# Tuning a minibinder against a bacterial oxidoreductase

The target is a bacterial NAD(P)-dependent oxidoreductase of the short-chain dehydrogenase/reductase (SDR) family. Its site includes an exposed strand, a neighboring helix and several loops. All structures and binding effects here are computed, and none has been measured.

Target sequence: MGGTSRRVSVTAGAAGIGRAIAGAFPAGGHRVHVCDIVAEARADFSAASPAAGTTRAGIAEVDDVERVFENLHLRLYGLDVLFNNARIAGSTRPVETVSPADWRRCVAVNLDSAFLCARRAAPLLEPQRAGVIVNIASTAGLHGYPDRTPCAAAEWSHRPRRDASPTGRSRSTLTRSRW

Starting 74-residue binder: SFRRGLLVKDPPDGDDPALDLDDPAFADGPFRLYVQEDDELRPIDVDPDVLRDPDGSQAELQRRLRPLIEWVLA

Structure prediction before any mutation:
Amino acid sequence: MGGTSRRVSVTAGAAGIGRAIAGAFPAGGHRVHVCDIVAEARADFSAASPAAGTTRAGIAEVDDVERVFENLHLRLYGLDVLFNNARIAGSTRPVETVSPADWRRCVAVNLDSAFLCARRAAPLLEPQRAGVIVNIASTAGLHGYPDRTPCAAAEWSHRPRRDASPTGRSRSTLTRSRW
Amino acid sequence: SFRRGLLVKDPPDGDDPALDLDDPAFADGPFRLYVQEDDELRPIDVDPDVLRDPDGSQAELQRRLRPLIEWVLA
């Protein structure tokens, strides 16, 4: 007995953990929208969940986020739950070998995207004084963790004595609701 | 306003969540979903295997994520 039907959005929701999250809601009568940049993943998801909406989006791109929220509004007429699940596996290289461009891309996908989506979701949730934002910080897709310097700042830093970041520690704002 | 969840690996000292699954101090540590109510974070348990094998079957991933799904729907 699920009670009220919920309107759920999942970023990078067509594959992996995001798809498992998105696919858990339709059977309970909830409405779902996902975005994902990978076309084959969106097609497979749509075949398994034909009632759900999908949008192609690079979630670090402001214009794509705008289109995601336009489409989820047209499909869902509002929002109750946002899962910020979009992540990319960062390069597992010593920090001195990581180009500034690779660093900026990792930060954009893993950090900026959650901000951009939360920024658009908050005005939908605040007036109704109800809703949930879940930020998913996962290291499982970053195999070889001691060498994941580019993504450490976006999710969390670590304290290795190996060839990773020299900082020794840091905090990730993506894994805490202290915005 | 609204509820927030964070799904993170529980840090050993509680101040600074760790993401290094190869560090022996964190190898067997539980993953936790933290919920925010009235500016306080409270943990709830999520099966840590969901974060270590994101390419598992969809049925298995959903089973391990069920506590999160139920929390969201409560």

The binder lays its first strand along the target's G131 to A137 and rests its last helix against the target's I17 to F25. Each mutant is built on the best design so far, the incumbent. Swapped residues always belong to the binder, and the partners they touch belong to the target.

## S1E + L68M

S1 grazes R129 and A130, while L68 rests on F83 and V134. According to the prediction, these swaps make the binder no better or worse at holding the target. E1 gains backbone hydrogen bonds to R129 and G131, and M68 trades V134 for I21, perhaps an even hydrophobic exchange. The starting design stays.

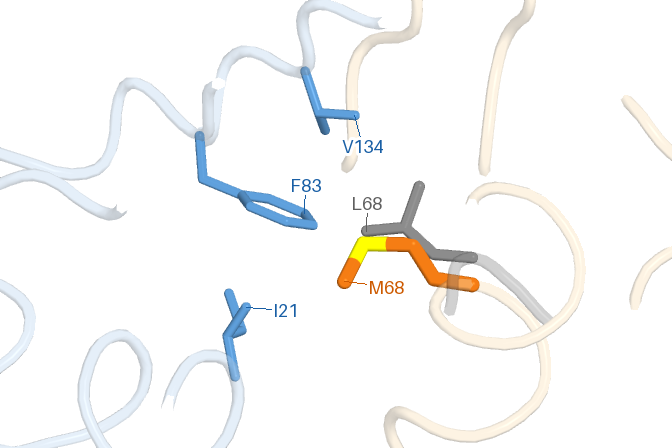
L68M near the target's I21, F83 and V134, with the old side chain gray, the new one orange and target residues blue. Only one of the repeated predictions is pictured each time, with dashes for its possible hydrogen bonds; the text counts only contacts that most of the models share.

## Q36E + Q58D

Q36 hydrogen-bonds to the backbone of S177, and Q58 to those of G16 and A20. With both swaps, the binder is predicted to grip better, and it becomes the incumbent. E36 only brushes R176, but D58 forms a salt bridge with R19. That charge pair is the likelier cause, though neither swap is tested alone.

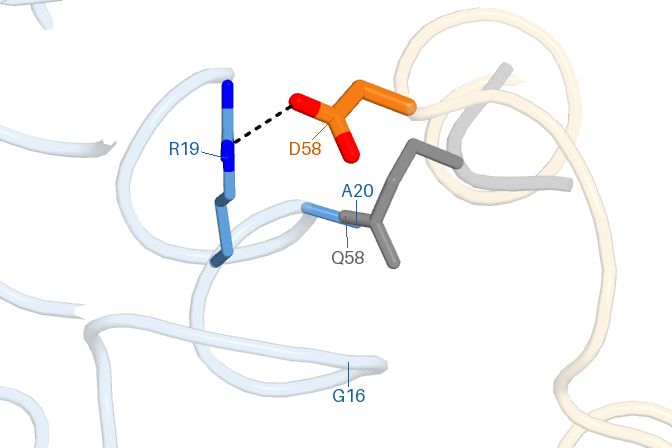
Q58D beside the target's G16, R19 and A20.

## D10E + L41V

D10 forms a salt bridge with R169, and L41 leans on S172. In this mutant, predicted binding is diminished. Neither replacement keeps a steady contact. Reach may explain it: glutamate is longer than aspartate, and valine shorter than leucine.

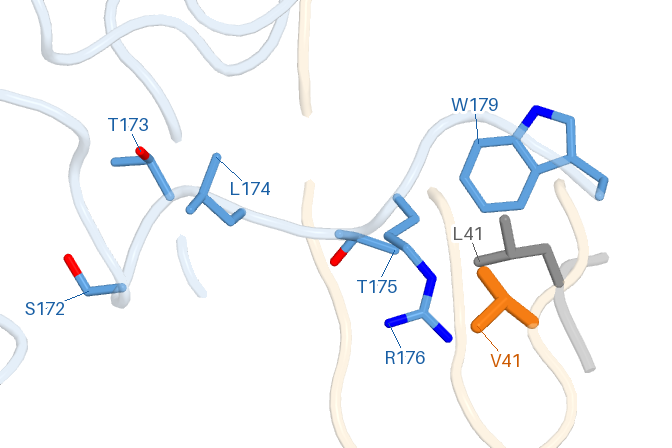
L41V near the target's S172, T173 and L174.

## F2I + K9N + D13P

F2 nestles among L125, A130, G131 and I133, K9 meets T139 and L142, and D13 skims R171. These swaps yield a binder expected to grip about as firmly as the incumbent, which stays. I2 settles on L125 and E126, N9 hydrogen-bonds to the backbone at A137 and T139, and P13 is out of contact. Gains and losses may cancel.

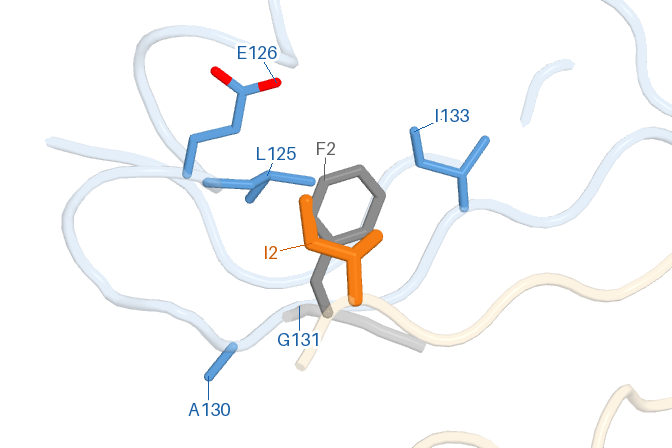
F2I with the target's L125, E126, A130, G131 and I133.

## P11W + D20M

P11 lies at the edge of R169, and D20 has no lasting partner. The modelled binder probably holds just as tightly, so the incumbent stands. W11 lies against R169, possibly offsetting a lost backbone bond between binder G5 and target N135. M20 remains unengaged.

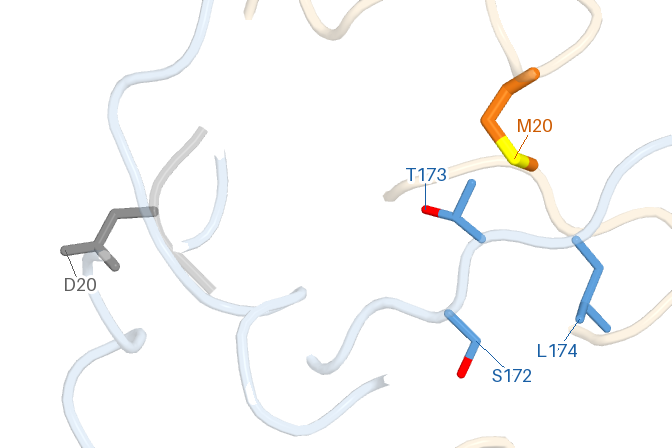
D20M near the target's S172 to L174, with the old binder overlaid on the new pose.

## S1P + F31H

S1 lightly touches R129 and A130, and F31 sits against H143. The prediction has this pair neither helping nor hurting, and it is set aside. P1 keeps the same glancing contacts while H31 loses its partner, suggesting that the H143 contact is worth little here.

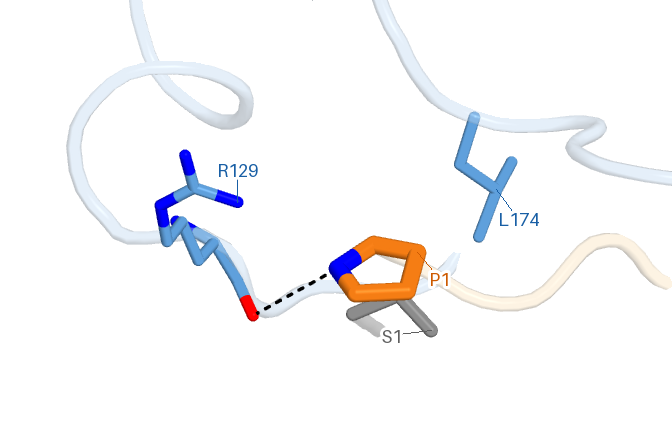
S1P near the target's R129 and L174, with the old binder overlaid on the new pose.

## L21S + D58N

L21 rests on H143, and D58 pairs with R19. With these swaps, the computed grip is worse. S21 moves to T139, and N58 only skims R19 and A20. Asparagine is about aspartate's size but uncharged, so the lost salt bridge is a plausible cause, although the smaller residue at 21 could contribute.

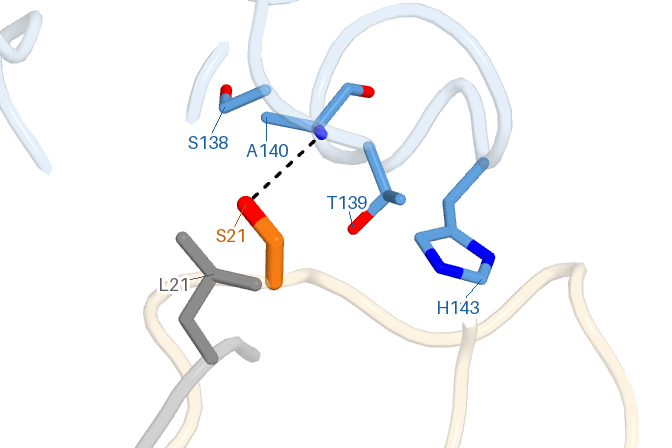
L21S near the target's S138 to A140 and H143, with the old binder overlaid on the new pose.

## L19M + L41H

L19 brushes H143, and L41 contacts S172. This mutant's predicted binding is diminished. M19 behaves much like leucine, but H41 loses its hold. Both replacements at 41 have now broken that contact, hinting that leucine's shape suits the spot.

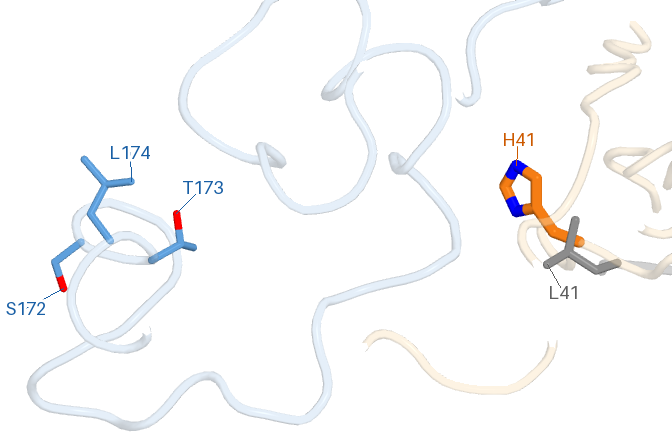
L41H beside the target's S172 to L174.

## F2I + L21M

F2 covers the patch around L125 and I133, while L21 meets H143. The pair yields a binder predicted to grip as firmly as the incumbent, and it is not kept. I2 again finds L125 and E126, and M21 disengages. Position 2 apparently does not need an aromatic ring.

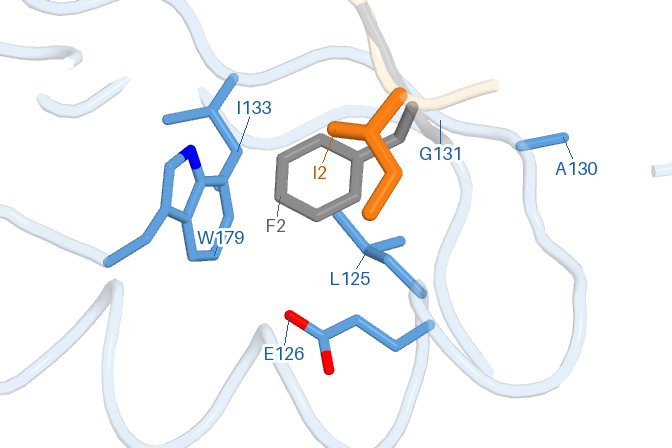
F2I among the target's L125, E126, A130, G131 and I133.

## F2Y + G5Y + E36V

F2 sits by L125, G5 makes backbone bonds to I133 and N135, and E36 grazes R176. These swaps probably leave the modelled binder holding far less tightly. Y2 reaches A122, Y5 adds V132 and V134, and V36 finds P160. However, the binder's last helix loses contacts with the target's R19, A20 and A24. The added bulk may push the binder out of position, despite the extra local contacts.

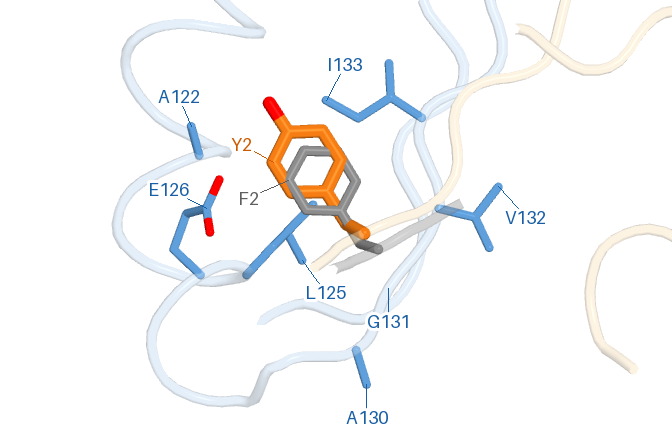
F2Y near the target's A122, L125, E126 and A130 to I133.

## D10N + L65F

D10 pairs with R169, and L65 sits on I17 and I21. According to the prediction, the swaps make the binder worse at holding the target. N10 gives up the salt bridge and meets T139. F65 keeps both isoleucines, but binder D58 fits less closely against R19. Either the lost charge or the larger ring could be responsible.

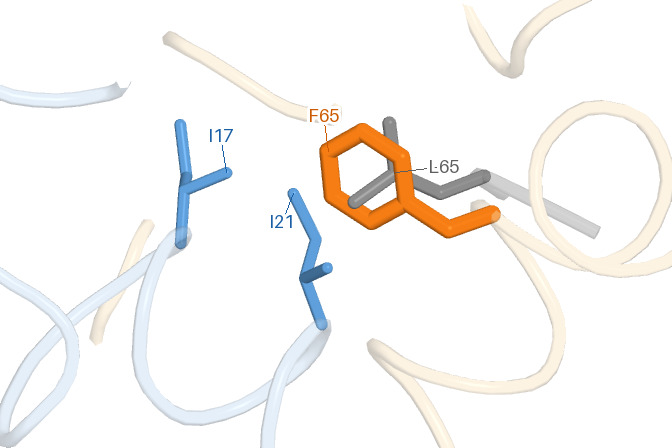
L65F against the target's I17 and I21.

## G5A + W71F

G5 pairs with the backbone of I133 and N135, and W71 covers V132. With this pair, the expected grip is worse. A5 keeps its bonds and adds V134, while F71 still meets V132. Binder V72 loses a backbone bond to the target's R6. The smaller ring may support the helix less well, but the contacts do not settle the cause.

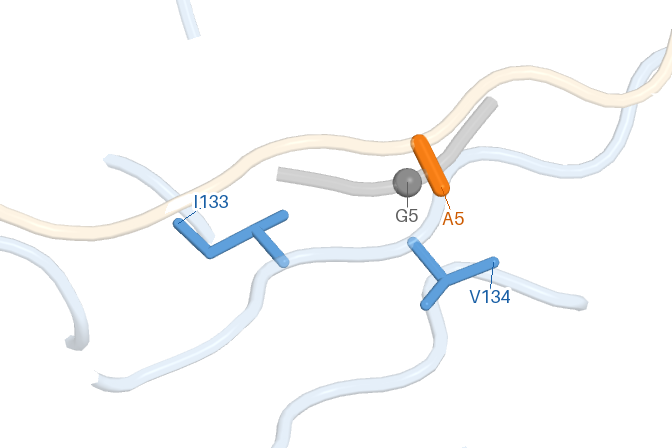
G5A beside the target's I133 and V134.

## K9F + L19D + D39G

K9 touches T139 and L142, L19 skims H143, and D39 forms a salt bridge with R176. The mutant's predicted binding is preserved, and the incumbent remains. F9 makes only glancing contacts, and D19 and G39 make no steady ones. Evidently not every salt bridge is essential.

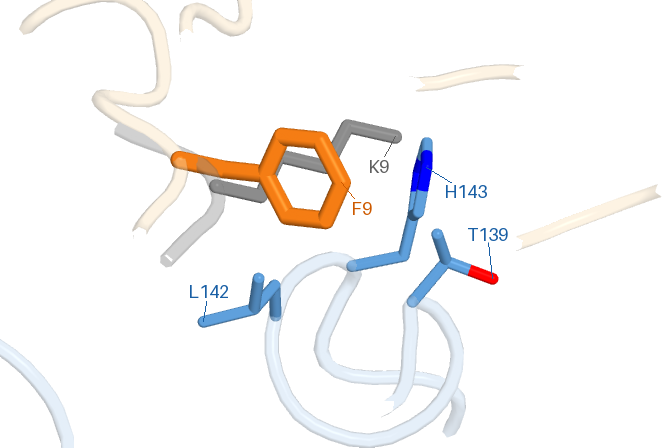
K9F near the target's T139, L142 and H143.

## F2I + G5A

F2 lies between L125 and I133, while G5 offers only backbone bonds. Together the swaps yield a binder predicted to grip more firmly, and it becomes the incumbent. I2 meets L125 and E126, and A5 sets its methyl group on V134 without disturbing the strand pairing.

Alanine plausibly fills a small gap and steadies the strand. Still, both swaps appeared earlier without a gain, so the benefit may depend on the combination.

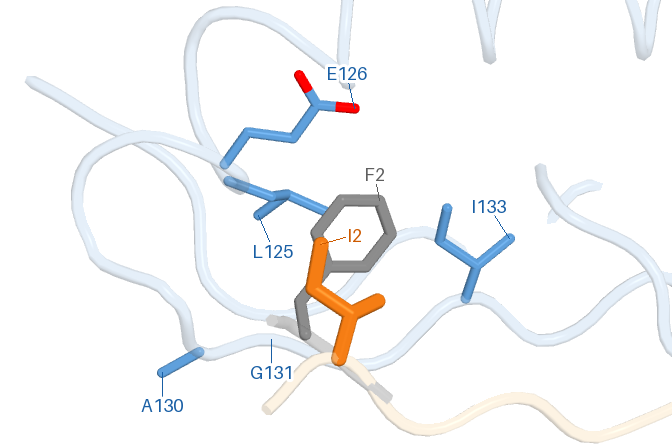
F2I beside the target's L125, E126, A130, G131 and I133.

## L7T + F26V + A27L

L7 now only grazes N135 and T139, and F26 and A27 have no regular partners. The modelled binder probably holds more tightly, making it the new incumbent. T7 hydrogen-bonds to the backbone at N135 and A137 and rests on I136. V26 stays clear, and L27 brushes H143 and R148. Threonine favors strands and carries a hydroxyl, so it is the likeliest contributor, though it is not isolated.

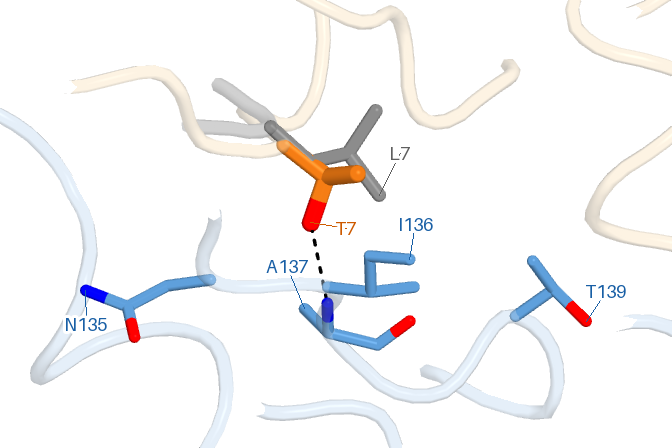
L7T along the target's N135 to A137 and T139.

## L6N + K9N

L6 leans on L174, and K9 skims R159. The prediction makes this mutant worse at holding the target, so the incumbent stays. N6 trades its hydrophobic contact for a hydrogen bond to N135, while N9 touches the target only lightly. K9N appeared earlier without a net loss, which points toward position 6.

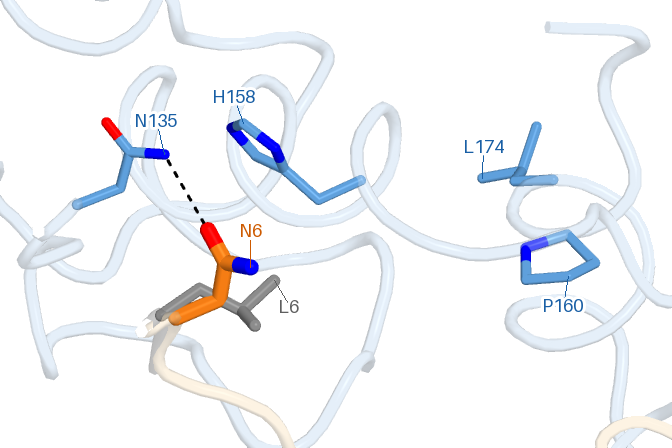
L6N among the target's N135, H158, P160 and L174.

## What this target wants

The best design carries F2I + G5A + L7T + F26V + A27L + Q36E + Q58D. It is predicted to bind far better than the start, with a confidently modelled interface.

Final sequence: SIRRALTVKDPPDGDDPALDLDDPAVLDGPFRLYVEEDDELRPIDVDPDVLRDPDGSDAELQRRLRPLIEWVLA

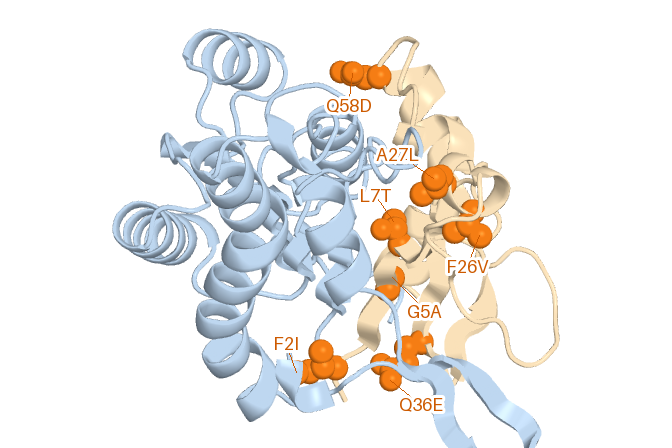
The final complex, with the target pale blue, the binder pale orange and changed side chains as orange spheres.

The predictions favor a binder strand paired with the target's G131 to A137. Along it, they favor binder I2 against target L125, a small A5 against V134, a hydrophobic L6 against L174 and T7 beside I136.

On the binder's last helix, they favor a negative charge at 58, facing target R19. Hydrophobic binder residues L61, L65, L68, I69, W71, V72 and L73 cover the target from I17 and F25 across to F83 and V132, and binder L41 anchors the region around target S172.

The predictions disfavor tyrosines at binder positions 2 and 5 together, and asparagine at 6 or 58. Mutants replacing binder D10, L41, L65 or W71 also fare worse. Because every swap came with others, these are inferences about combinations rather than proof for any single residue.